# Ranking minibinder variants against a Moritella thiol:disulfide interchange protein

In the starting model, the binder covers a mixed patch of a thiol:disulfide interchange protein from Moritella, where methionine, leucine and phenylalanine side chains lie among polar and acidic groups. The binder is a 72-residue helical miniprotein that meets this surface with helices 1 and 3. Every structure and binding outcome here is a computed prediction, with no affinity measurement behind it.

Target sequence: MNLKSMLLLASSLVLQSTIPVLANNNFSLFANKPQSAPAFLPVEDAFVFSQLQQGENLNVFWQITEGYYLYKNKLRVTINGNDYTIDGLPAGKDYHDEYFGDVEIFQYELMLSVPVADVAPASEITIHYQGCAVAGLCYPPMTKTFISQ

Starting binder: SEREALREFQKDFKKYRKEIYKEIKKYKNKKEFERWLKKFFKKKGKDDDDYDYQIESIVPLFFLWKEYYDNR

The two are predicted to dock like this:
């Protein structure tokens, strides 16, 4: 998978404990003359997810590439398959898109601290999120699953 | 509350994001960047330790992102 362009991350996916999620884009763009880049980033480059449990808090961070956004109302945590309430989501920005109409979104960075003191070790935590490009592509809902400490 | 403090930190982080992103490129050591970021926000806030906890929490994640992009 030539990911220096499509990126990729093939050779570097080890550097981000990412994991088996692969970009799958129109990669045959290369010629000797200027060409349009793909109109839209792979979802993993549009929304770069990371997490780290630090004591009794699970700290979660998205870097949201400029030109992309996440929906506030699509953020959800499940633990062992059950909904887990997230309190204190930051205020987003009011926005309108043709996909869901009037929505609240996040751009640039999104930082959450999820209290996990009452979560048993070795629980399966899944973070759910969904976002779009401002230029009009909406990605399917995404999940990131990992095991609590 | 800790969650209110994180929300306020996120607002200020977003306000200065271009400078912070420019600066992190200079660092290979996350502890050195953490110290710089703490000093940076102390210049912007009223209290010497106003964002220290939030900075300590986010810097490891921010370095994962930096390594992701540096090796993309």
């Amino acid at each position: 998978m030539n990911l220096k362009s499509m990126l990729l991350l093939a050779s570097s996916l080890v550097l981000q404990s990412t994991i088996p999620v692969l970009a799958n884009n129109n990669f045959s763009l290369f010629a000797n003359k200027p060409q349009s880049a793909p109109a839209f980033l792979p979802v993993e480059d549009a929304f770069v997810f990371s997490q780290l449990q630090q004591g009794e808090n699970l700290n979660v961070f998205w870097q949201i590439t400029e030109g992309y956004y996440l929906y506030k109302n699509k953020l959800r945590v499940t633990i062992n398959g059950n909904d887990y309430t997230i309190d204190g989501l930051p205020a987003g920005k009011d926005y309108h898109d043709e996909y869901f109409g009037d929505v609240e979104i996040f751009q640039y960075e999104l930082m959450l601290s999820v209290p996990v003191a009452d979560v048993a070790p070795a629980s399966e935590i899944t973070i759910h999120y969904q976002g779009c490009a401002v230029a009009g592509l909406c990605y399917p809902p995404m999940t990131k699953t990992f095991i609590s400490q | 509350s800790e969650r209110e403090a994180l929300r306020e930190f996120q607002k200020d982080f977003k306000k200065y994001r271009k400078e912070i992103y420019k600066e992190i490129k200079k660092y290979k050591n996350k502890k050195e960047f953490e110290r710089w970021l703490k000093k940076f926000f102390k210049k912007k806030g009223k209290d010497d330790d106003d964002y220290d906890y939030q900075i300590e929490s986010i810097v490891p994640l921010f370095f994962l992102w930096k390594e992701y992009y540096d090796n993309r």

Each step is made on the running best and compared with it. Target residues are always labelled as such, and all other residues belong to the binder.

## Step 1: L61F

L61F, in helix 3, is predicted to diminish binding. L61 sits against target S50, Q51, L52, N59, V60 and F61, whereas the phenylalanine variant cannot be placed with confidence. A rigid ring may fit poorly in a site that accommodates leucine. The starting design remains the running best.

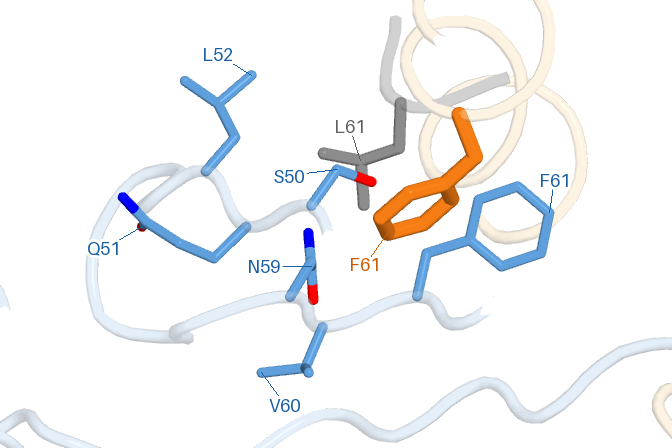
L61F laid onto the earlier pose near target S50 to L52 and N59 to F61, with the old side chain gray, the new one orange and target residues blue. The close-ups each come from a single predicted structure, whose polar contacts are dashed; only those that persist from model to model count as bonds in the text.

## Step 2: Q10F

With Q10F in helix 1, the modelled interaction gets weaker. Q10 touches target L110 and M111 and hydrogen-bonds to the latter's backbone. Phenylalanine's side chain cannot make that bond, which may explain why no reliable pose emerges. Q10 stays.

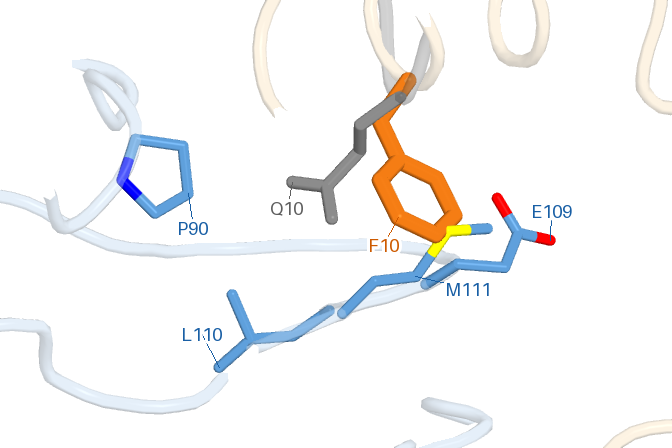
Q10F laid onto the earlier pose, beside target P90, E109, L110 and M111.

## Step 3: I58L

I58L, in helix 3, is predicted to boost binding greatly, and it becomes the running best. I58 lies against target F61 and M111, but the binder shifts and L58 meets target F40 and L137 instead. Q10 also leaves target L110, and L61 leaves target S50.

Leucine is the same size as isoleucine but branches farther from the backbone. The gain probably reflects the new placement against a different hydrophobic patch more than any single contact.

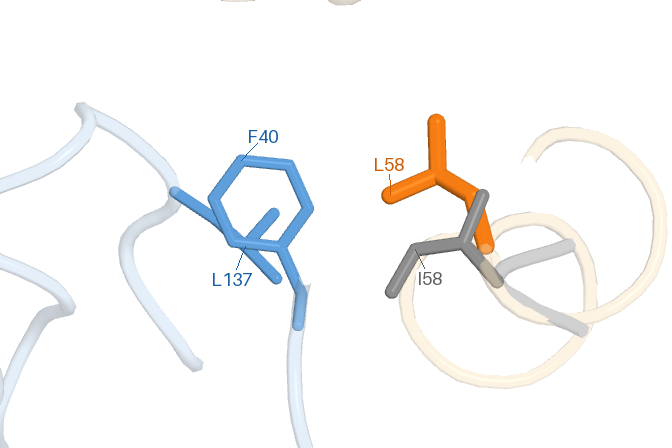
I58L with target F40 and L137, the old binder laid onto the new pose.

## Step 4: L6Y and W65Y

Together, L6Y and W65Y are expected to hurt badly. In helix 1, L6 touches target A37 and A39. In helix 3, W65 lies along target C138, Y139, P140 and P141 and hydrogen-bonds to the backbone of target C138.

The variant has no dependable pose and is dropped. Tyrosine could crowd position 6 or fail to replace the broad indole at 65, but the two effects cannot be separated.

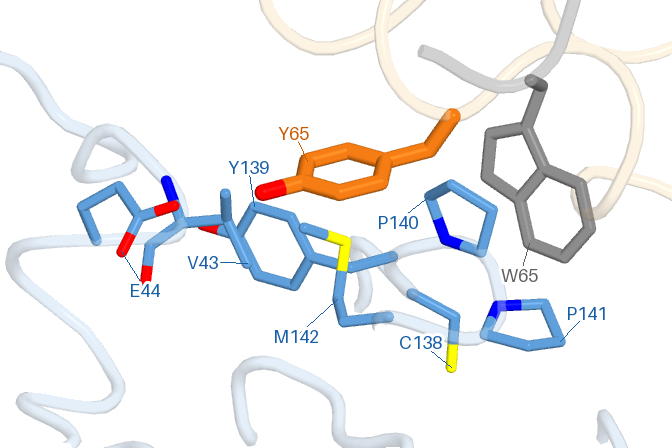
W65Y laid onto the earlier pose, with target V43, E44 and C138 to M142.

## Step 5: Q10A

The Q10A variant is predicted to bind far worse. In the running best, Q10 hydrogen-bonds to the backbone of target A39 and rests against target A39 and A135. In the shifted variant, A10 only grazes target M111, while L61 regains target S50. Both belong to the starting surface, which suggests that glutamine helps hold the binder at its newer site.

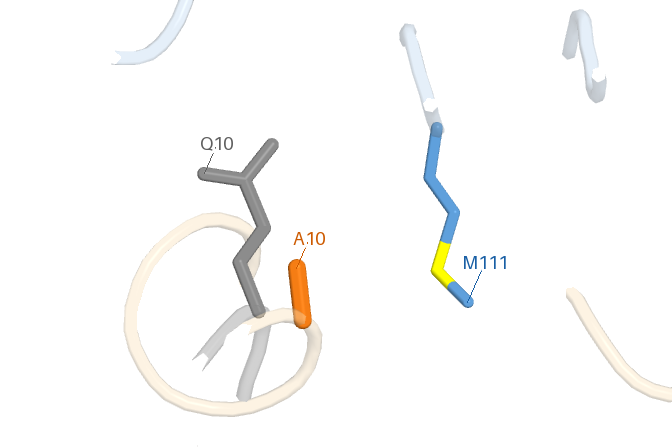
Q10A near target M111, the old binder laid onto the new pose.

## Step 6: Q10A and Q54Y

Pairing Q10A with Q54Y makes the modelled interaction much weaker. The pose shifts, and A10 merely brushes target A135, G136 and L137. In helix 3, Q54 hydrogen-bonds to the backbone of target A37 and A39 and touches target P38 and A39, whereas Y54 keeps only the contact with target A39. Tyrosine does not rescue the alanine variant, although its own effect is unknown. Neither substitution is kept.

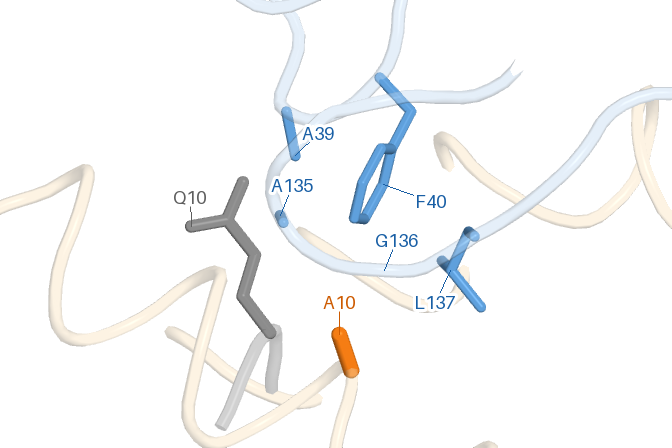
Q10A with target A39, F40, A135, G136 and L137.

## Step 7: R17G

R17G, in helix 1, is expected to hurt. R17 forms a salt bridge with target E98, leans on target Y99 and hydrogen-bonds to the backbone of target G136. The variant adopts a different pose, with G17 scarcely reaching target M6. Glycine both removes those contacts and tends to loosen a helix, so the loss need not mean that arginine itself is required. The running best is unchanged.

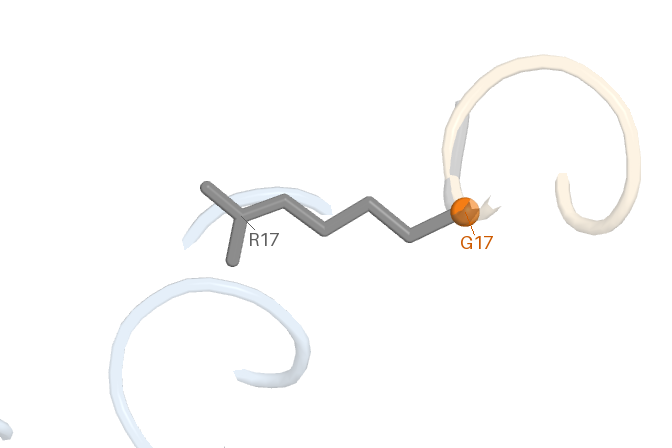
R17G with the old binder laid onto the new pose and no target residue close enough to draw.

## Step 8: F62L

With F62L in helix 3, the design is predicted to bind better, and it takes over as the running best. F62 rests on target L137, while L62 makes only glancing contact with it. The contacts do not explain the gain, though a smaller side chain might let its neighbours settle more comfortably.

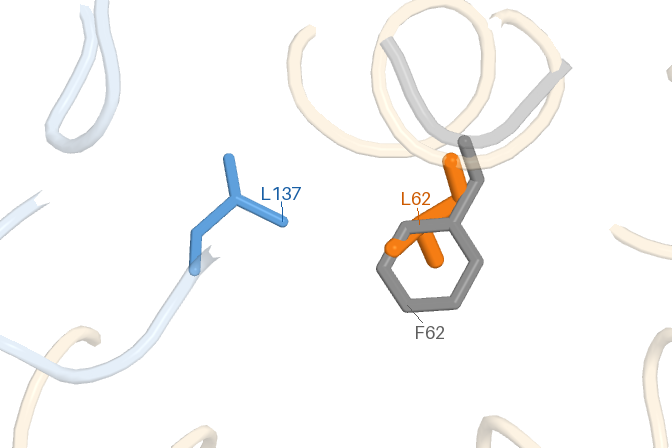
F62L beside target L137.

## Step 9: Q10L and R17H

The combination of Q10L and R17H is predicted to diminish binding sharply. L10 touches target A39 and F40 but lacks glutamine's bond to the target backbone. H17 hydrogen-bonds to target E98 and touches target G136, giving up arginine's salt bridge and backbone bond.

As the pose shifts, K14 reaches target A135 and K18 forms a salt bridge with target E98. These additions apparently fail to cover the losses, and the pair is set aside.

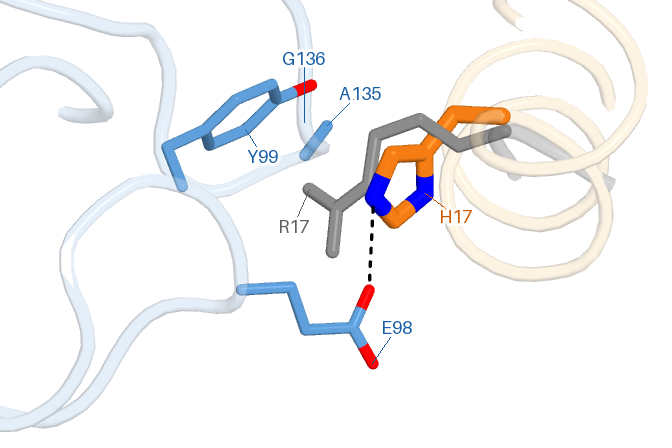
R17H with target E98, Y99, A135 and G136, the old binder laid onto the new pose.

## Step 10: Q10V

Q10V alone leaves the modelled interaction far weaker. V10 still touches target A135, and K14 gains contact there too, but position 10 loses target F40 and the hydrogen bond to target A39. A short, nonpolar side chain seems unable to replace glutamine's reach and amide group, so Q10 is retained.

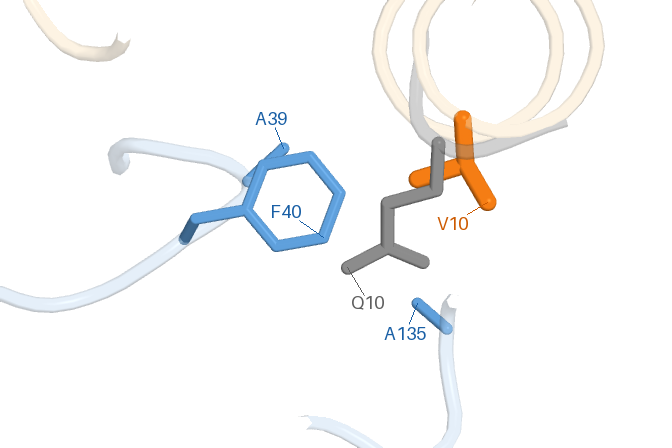
Q10V with target A39, F40 and A135.

## Step 11: I24L

I24L leaves predicted binding about the same. Neither side chain at this helix 1 position makes lasting contact with the target, so a neutral result is reasonable for such a conservative swap. The running best keeps I24.

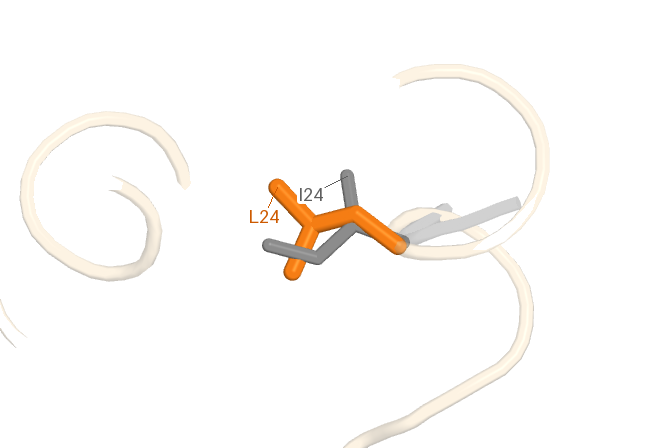
I24L, with no target residue near enough to be drawn.

## Step 12: F13I and L61Y

A design carrying F13I and L61Y is predicted to bind much worse. F13 in helix 1 and L61 in helix 3 both contact target F40 and L137, and F13 also touches target G136. No trustworthy placement is found for the variant, which is discarded. Removing one ring and adding a more polar one nearby may disrupt this shared hydrophobic cluster, but either substitution could be responsible.

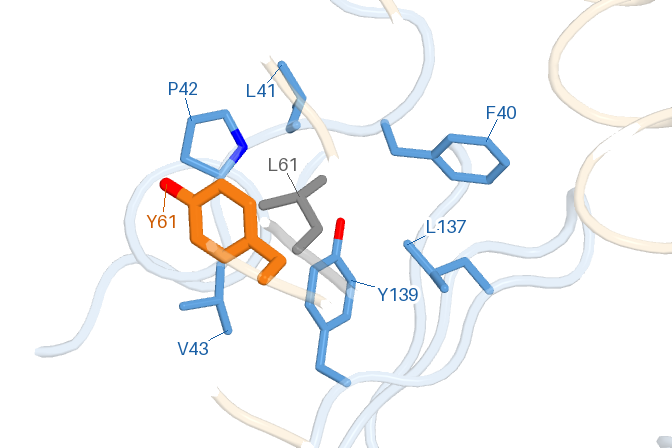
L61Y with target F40 to V43, L137 and Y139.

## Step 13: R17E and L64Y

R17E with L64Y is expected to hurt severely. In a shifted pose, E17 hydrogen-bonds to target Y99 but loses arginine's links to target E98 and G136. In helix 3, Y64 touches target P140 just as L64 does. Repulsion between E17 and target E98 is a plausible cause, though this pair does not isolate it. Neither substitution goes forward.

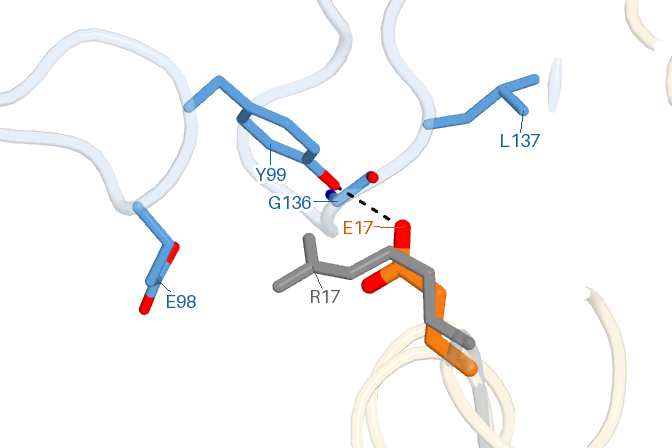
R17E with target E98, Y99, G136 and L137.

## Step 14: R17V and L64W

With R17V and L64W, the modelled interaction gets stronger, and both enter the running best. W64 keeps the contact with target P140 and extends to target V43. V17 gives up arginine's polar bonds and only skims target Y99 and G136.

The pose also shifts, bringing F13 and K14 against target A135 and K18 against target E98. From this step alone, the gain could come from either substitution or from both.

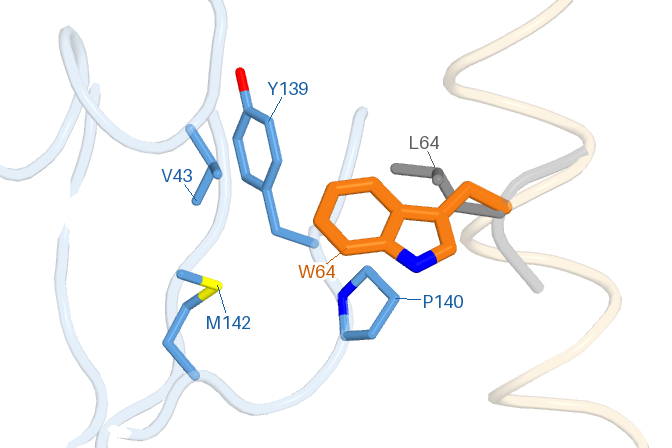
L64W with target V43, Y139, P140 and M142, the old binder laid onto the new pose.

## Step 15: Q10M

Q10M is predicted to diminish binding greatly. Q10 bonds to the backbone of target A39 and touches target F40 and A135, while the methionine variant finds no convincing pose. Methionine has similar length and flexibility but no amide, which points to the hydrogen bond as the important feature. Glutamine stays.

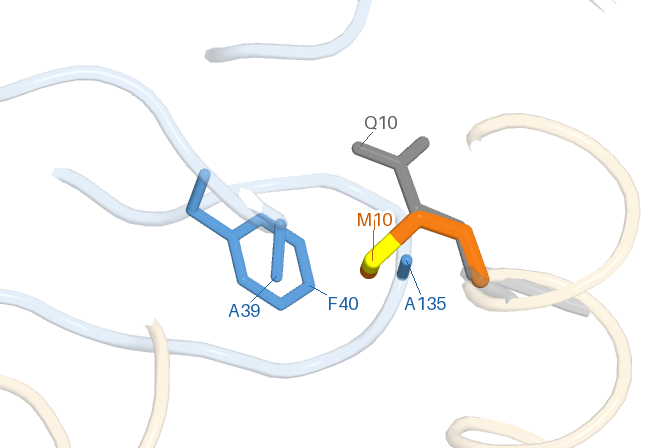
Q10M laid onto the earlier pose, with target A39, F40 and A135.

## Step 16: W64L

The reversion W64L makes no appreciable difference to predicted binding, so the running best keeps W64. L64 holds target P140 but loses target V43. Elsewhere, L6 gains target A37, F9 gains target F40 and Q54 gains target P38, while F13 loses target A135, Y53 loses target A37 and S57 loses target P38.

Because this variant retains V17 and fares about as well, the gain in step 14 probably owes more to R17V than to the tryptophan.

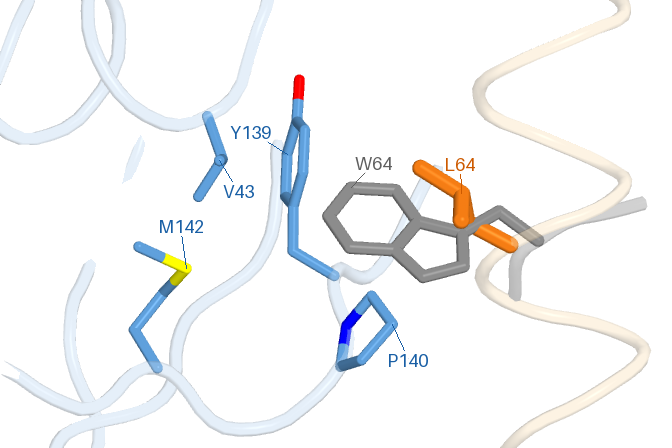
W64L with target V43, Y139, P140 and M142.

## The best design and what this target wants

The overall best is the step 14 design, which carries R17V, I58L, F62L and L64W. It is predicted to bind far better than the start, and its interface is modelled with confidence.

Final binder: SEREALREFQKDFKKYVKEIYKEIKKYKNKKEFERWLKKFFKKKGKDDDDYDYQIESLVPLLFWWKEYYDNR

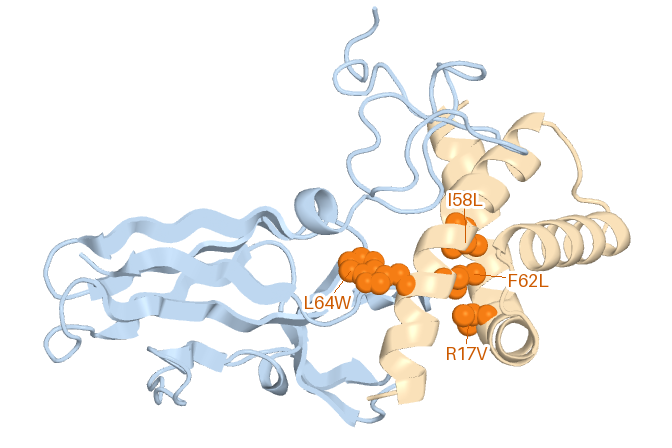
The whole final complex, with the target pale blue, the binder pale orange and side chains that differ from the start as orange spheres.

The predictions favor a hydrophobic centre over target F40 and L137, supplied by F13 and leucines at 58, 61 and 62. Shape seems to matter more than bulk, since leucine outperforms isoleucine at 58 and phenylalanine at 62. Beside that centre, they favor glutamine at 10, whose amide reaches the backbone of target A39. Alanine, valine and methionine each carry a large predicted cost there.

Farther along helix 3, the favored design lays W65, Y68 and Y69 over the surface formed by target Y99, F100 and C138 to P141. Keeping F13, L61 and W65 is prudent, although at this site they are changed only in paired substitutions. At the rim, E2, D49, D50 and S57 hydrogen-bond to the target loop from K33 to A39, and K18 pairs with target E98, but none of these positions is varied.

There is more freedom at 64, where leucine and tryptophan do about equally well, and at 17, where valine serves without a salt bridge. The predictions argue against glycine at 17, more tentatively against an acidic residue there, and most consistently against losing the amide at position 10.